Biochemist: The target is a NACHT domain-containing protein from Rotaria, possibly just one domain of it: MSTFEEIYGTKTSIDVKDMLEKCKNPRKKVLVLGRAGIGKSTFCRYVAYRWATGEIWPQYDLVVVIPLRSLTKDHYPCGTTYAPIDLVKNEYFSYPLLSNKDEELLKELILRRKVLWLLDGYDEIAENLPSHLQGFMEHLLDTTHHILTSRPHAIALQYDVKMEVTGFTDDNIVKYIQQFFDQIKDELN

The starting design is a 63-residue minibinder: MKEYLKPKNISEEEWEERIKKAEEAIERVKERLRKSGFNSSSEIKIIERFLQALFYKILLAAE

Predicted structure:
Amino acid sequence: MSTFEEIYGTKTSIDVKDMLEKCKNPRKKVLVLGRAGIGKSTFCRYVAYRWATGEIWPQYDLVVVIPLRSLTKDHYPCGTTYAPIDLVKNEYFSYPLLSNKDEELLKELILRRKVLWLLDGYDEIAENLPSHLQGFMEHLLDTTHHILTSRPHAIALQYDVKMEVTGFTDDNIVKYIQQFFDQIKDELN
Amino acid sequence: MKEYLKPKNISEEEWEERIKKAEEAIERVKERLRKSGFNSSSEIKIIERFLQALFYKILLAAE
Repeated sequence: MSTFEEIYGTKTSIDVKDMLEKCKNPRKKVLVLGRAGIGKSTFCRYVAYRWATGEIWPQYDLVVVIPLRSLTKDHYPCGTTYAPIDLVKNEYFSYPLLSNKDEELLKELILRRKVLWLLDGYDEIAENLPSHLQGFMEHLLDTTHHILTSRPHAIALQYDVKMEVTGFTDDNIVKYIQQFFDQIKDELN
Repeated sequence: MKEYLKPKNISEEEWEERIKKAEEAIERVKERLRKSGFNSSSEIKIIERFLQALFYKILLAAE
């Protein structure tokens, strides 16, 4: 189903489920490159879906998708120190807000559990990241297990494992999700 | 997840089917987490809320 080519070293087609196994370093940091319109955001949703259904990466207690285009001064004003929990709060818990008690519980979950971060669209912020978020972004990339997606022009980043999405389009992902729902419909009959 | 708005371009029947499938996947995640040592109902409730938001984003992308 999946057509990924490893950019680092030899170009080899691999299945999405195997991409983290290519990271021999315990720091699971993967860069996924794709041209505009190839479906990088759809890729992030696709793999998050497969994790949730149990098809891939059961070693992670949470898989979190963060659209990096949201790292703006409007969403993250100056004058505050931000931590990874703030990304989760803003993306997934913006309304209604968490109580103080539930916020502390979420903070502990993110700190103490195995979390995989799907950081989508580095190219969308590479030249325009607000200065007060630059240290936060460096910390996020240094300390997390993650898959970072970007267009190739942001290639100045140093990653041990780089992959290119060559066979995914929005249409292919939609067809995969549709096939999944068609299977459940047949089972109900 | 029944509070989440249906997109205009799909039928009520298809949306209900997507919601049902999403809810089944959420329960599978909750079960995996309980087996891995998540014993607190408060933890599971927060994770469930996270998953509902995640699946809503995923279901919209299937457009």

How does it sit?

Structural biologist: Its second helix lays Ile46, Ile47, Phe50, Leu54 and Phe55 along a largely hydrophobic target surface that includes Tyr49, Leu62, Tyr92, Phe93 and Leu109. Its first helix meets target Trp51 and Ala52, and the connecting loop lies near target Asp61. All structures and binding changes here are computed, and none is confirmed by measurement.

Biochemist: Is binding lower or higher after F38R with E43V?

Structural biologist: Neither; it is predicted to be essentially the same. In the binder's loop, Phe38 packs against target Asp61, Leu109 and Arg113. Arginine forms a salt bridge with Asp61 but brings positive charge near Arg113. In the second helix, valine gives up Glu43's packing and its salt bridge to target Arg113. Gains and losses may cancel, and neither substitution is kept.

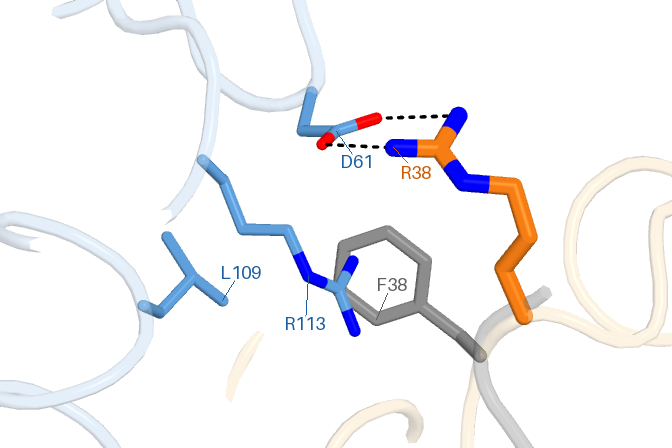
F38R beside target Asp61, Leu109 and Arg113, with the old side chain gray, the new one orange and target residues blue. Dashes in these pictures mark polar contacts in a single prediction; the description keeps to bonds found in a majority of the models.

Biochemist: Does E24Q push affinity up or down?

Structural biologist: Neither direction, the prediction suggests. This first-helix position makes no lasting target contact as glutamate or glutamine, so the starting design remains the running best.

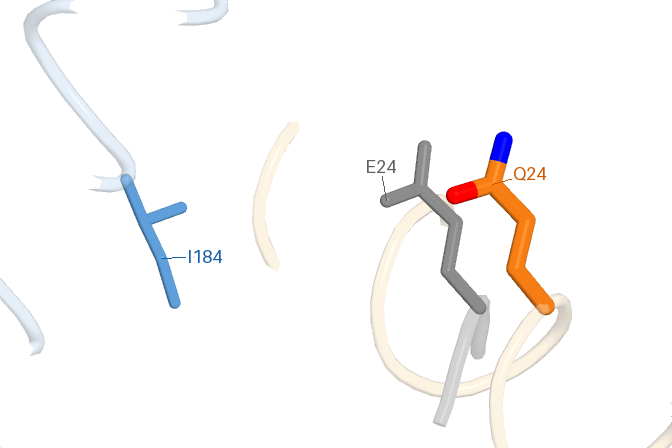
E24Q with target Ile184.

Biochemist: Does S36R make a better or a worse binder?

Structural biologist: A better one, as modelled. Ser36, late in the binder's first helix, only grazes target Asp61. The longer, positive arginine forms a salt bridge with it and a hydrogen bond to the backbone of target Pro58. These probably outweigh the packing lost between binder Glu43 and target Leu105, and between binder Ile47 and target Leu62. This mutant becomes the running best.

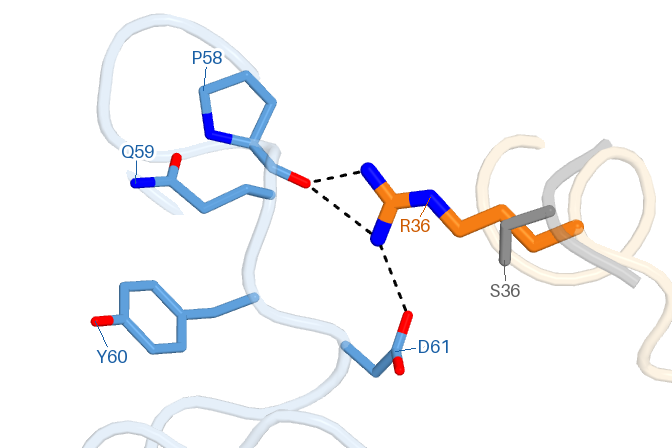
S36R beside target Pro58, Gln59, Tyr60 and Asp61.

Biochemist: Do L54F and F55L together make the binder stickier?

Structural biologist: No, it is predicted to be about equally sticky. In the second helix, phenylalanine at 54 keeps target Val65 and Tyr92 and adds Ala48, while leucine at 55 keeps target Tyr49 but loses Ala52. Moving the ring seems to trade one contact for another, and the pair is dropped.

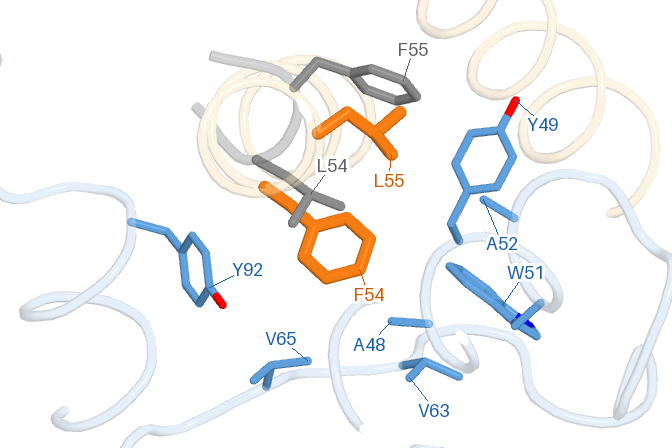
L54F and F55L among target Ala48, Tyr49, Ala52, Val65 and Tyr92.

Biochemist: What happens to binding with A25E and E63F?

Structural biologist: It probably stays level, by the computation. Binder Ala25 brushes target Ala52 and Thr53, and glutamate rests on Thr53, but some packing slips elsewhere, including binder Val29 on target Trp51. The binder's last residue, 63, has no stable contact either way. Neither is carried forward.

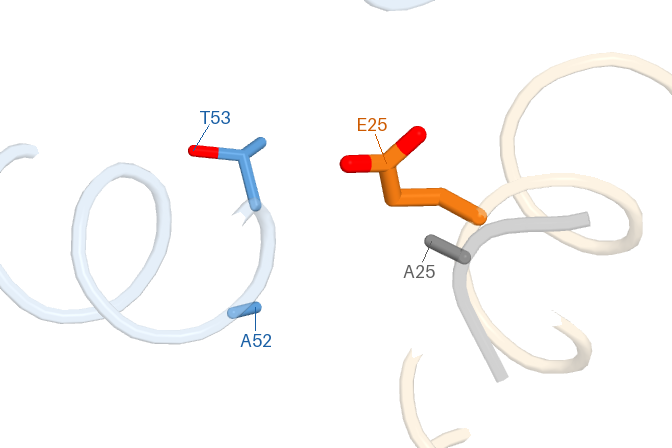
A25E beside target Ala52 and Thr53.

Biochemist: Is binding lower or higher after A53K?

Structural biologist: Essentially the same, in the prediction. Alanine and lysine at this second-helix position both lie against target Tyr92, and the added charge makes no salt bridge with nearby target Glu91. The running best is unchanged.

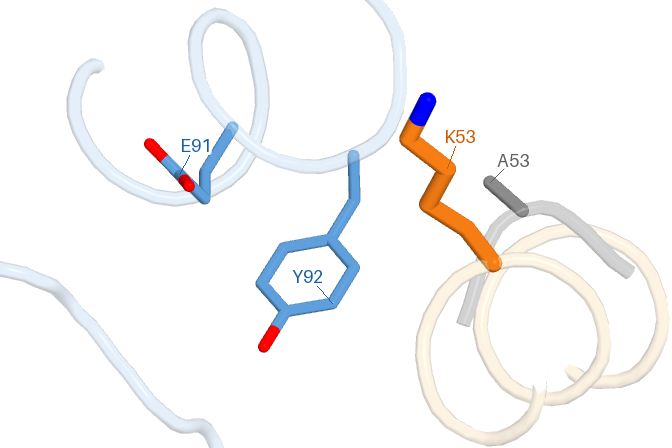
A53K beside target Glu91 and Tyr92.

Biochemist: Which way does E63N push affinity?

Structural biologist: Neither way, as computed. Asparagine at the binder's tip engages the target no more than glutamate does. Binder Leu54 picks up target Ala48, without evident benefit, and the mutant is set aside.

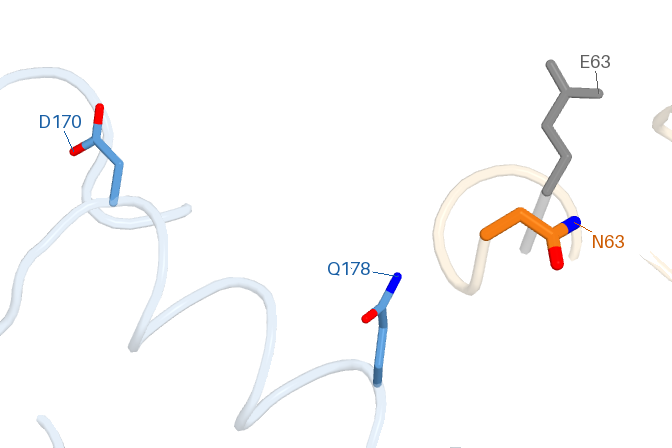
E63N with target Asp170 and Gln178.

Biochemist: Is the binder better or worse with R28Q and R36M?

Structural biologist: Predicted to be worse. Position 28 in its first helix only skims target Ala52 and Thr53 with either residue. Methionine at 36 is long but uncharged, and loses both the salt bridge to target Asp61 and the hydrogen bond to the Pro58 backbone. The substitutions come together, but the earlier gain from S36R makes R36M the likelier cause. Both arginines stay.

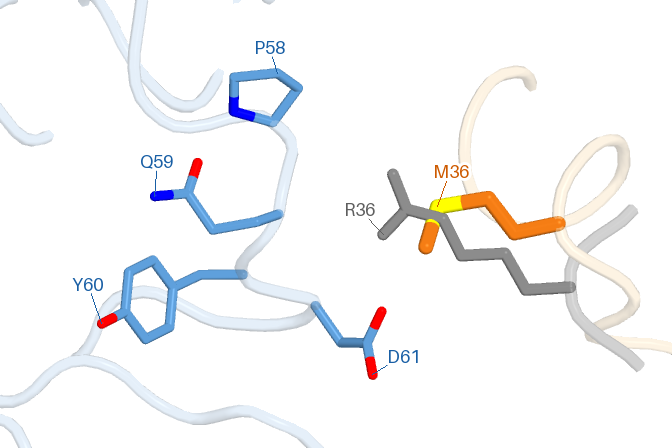
R36M beside target Pro58, Gln59, Tyr60 and Asp61.

Biochemist: Does F55A with E63H make it stickier?

Structural biologist: No, about equally sticky in the models. Alanine gives up binder Phe55's packing on target Tyr49 and Ala52, while position 63 still finds no partner. The ring appears dispensable despite lying in the interface. The running best stands.

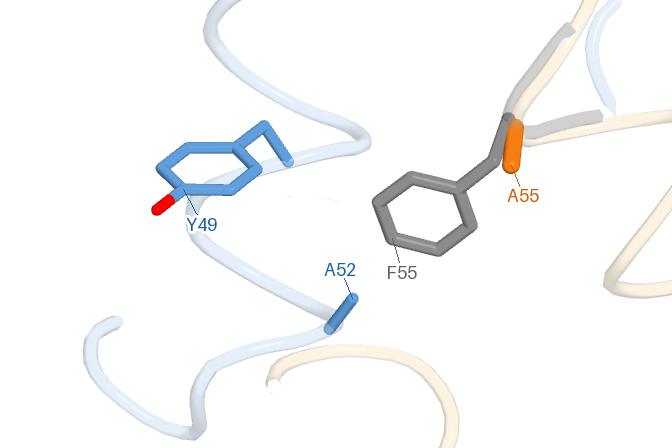
F55A beside target Tyr49 and Ala52.

Biochemist: What happens when the binder carries both A53K and F55M?

Structural biologist: Binding is predicted to improve. Lysine at 53 lies on target Tyr92, as alanine does. Methionine at 55 keeps target Tyr49 and releases Ala52, and binder Lys57 stops packing on target Glu91, though their salt bridge remains. The contacts don't explain the gain. Since A53K alone is neutral, it may come from the flexible methionine or from the combination, but F55M is not tried alone. Both join Arg36 in the running best.

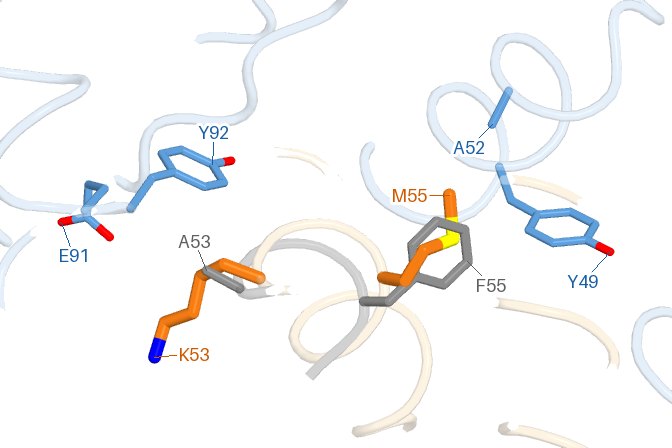
F55M and A53K beside target Tyr49, Ala52, Glu91 and Tyr92.

Biochemist: Is binding lower or higher after K57N?

Structural biologist: Neither; the computed binding is comparable. Lys57, late in the binder's second helix, pairs with target Glu91 and packs on Tyr92. The shorter, neutral asparagine hardly reaches them. That salt bridge may contribute little, perhaps because water competes for both charges. Lysine stays.

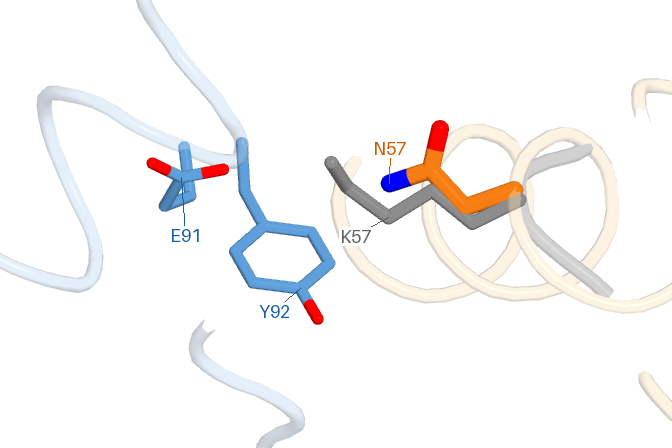
K57N beside target Glu91 and Tyr92.

Biochemist: Does I46L move affinity up or down?

Structural biologist: Neither, it seems from the prediction. Early in the binder's second helix, Ile46 touches target Phe93, Asp102 and Leu105. Leucine, equally large and hydrophobic, exchanges Asp102 for Leu106. The patch appears to accept either shape, and isoleucine is retained.

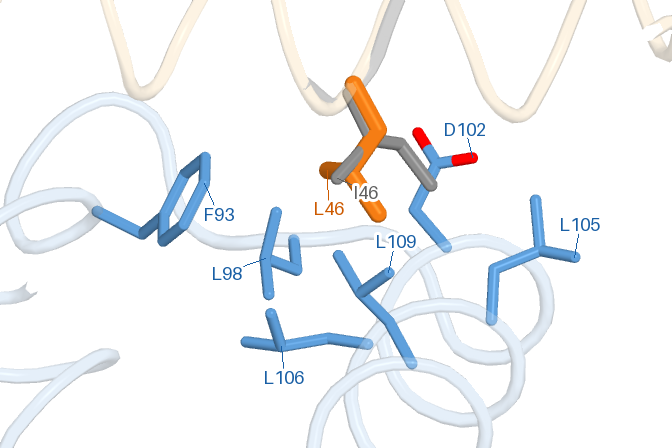
I46L among target Phe93, Asp102, Leu105 and Leu106.

Biochemist: Does E24L give a better or a worse binder?

Structural biologist: A comparable one, as modelled. Binder Glu24 now just grazes target Leu188, and leucine packs against it. The hydrophobic match is sensible but perhaps too peripheral to matter, and it is not adopted.

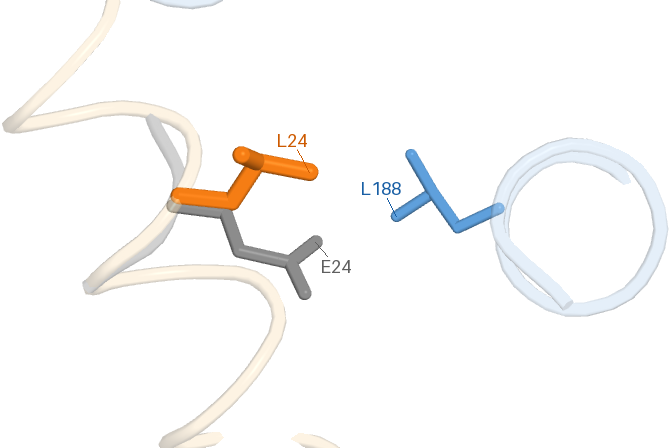
E24L beside target Leu188.

Biochemist: Do A25Y and F50I make the binder stickier?

Structural biologist: No, it is predicted to be less sticky. Binder Phe50 reaches into a hydrophobic pocket of target Leu62, Val64, Val88, Tyr92 and Phe93, and the smaller isoleucine loses both valines. Tyrosine at 25 shifts from target Ala52 to Thr53 and Ile184. Other contacts rearrange too, with binder Leu54 leaving target Tyr92 and binder Phe38 leaving target Leu109. An underfilled pocket is a plausible cause, but the bulky tyrosine could also contribute. Neither is kept.

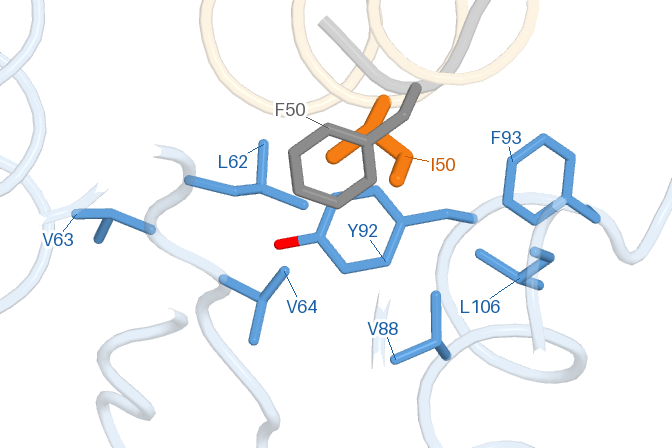
F50I among target Leu62, Val64, Val88, Tyr92 and Phe93.

Biochemist: What happens to binding with I46V?

Structural biologist: It is expected to stay level. The shorter valine keeps target Asp102 but loses Phe93 and Leu105, while binder Glu43 and Arg49 lose packing on target Leu109 and Pro96, respectively. Together with I46L, this suggests a forgiving position. The running best is unchanged.

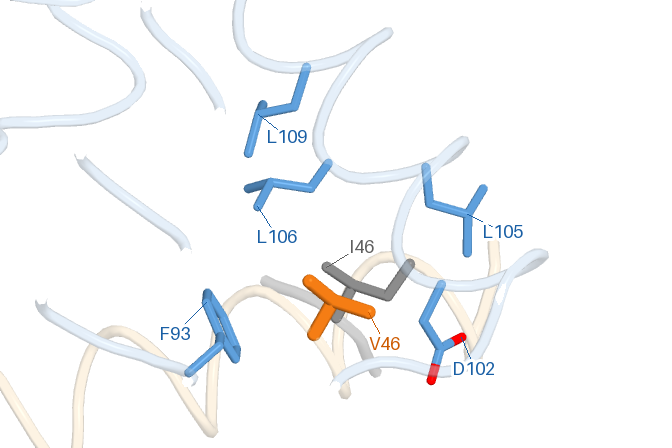
I46V among target Phe93, Asp102, Leu105 and Leu109.

Biochemist: Which design is best overall?

Structural biologist: The one carrying S36R, A53K and F55M, which has a confidently modelled interface and is predicted to bind far better than the start: MKEYLKPKNISEEEWEERIKKAEEAIERVKERLRKRGFNSSSEIKIIERFLQKLMYKILLAAE

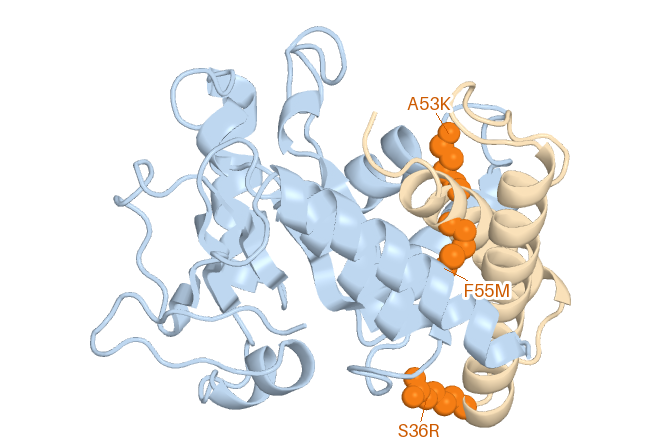
The final complex, with the target pale blue, the binder pale orange and the side chains that differ from the start as orange spheres.

Biochemist: What does this target want from a binder?

Structural biologist: The predictions favor a hydrophobic second helix with Phe50 filling the pocket beside target Tyr92 and Phe93, supported by aliphatic side chains at binder positions 46, 47, 51, 54 and 58, though several of these are never varied. Most clearly, they favor arginine at binder position 36, reaching target Asp61 and the Pro58 backbone. They also favor binder Lys53 and Met55 together, against target Tyr92 and Tyr49.

Binder positions 24, 46, 57 and 63 tolerate the substitutions tried without predicted gain, so an added or lost contact is a poor guide by itself. The changes to avoid are removing the charge at 36 and shrinking Phe50 while enlarging Ala25, bearing in mind that both predicted losses come from double mutants.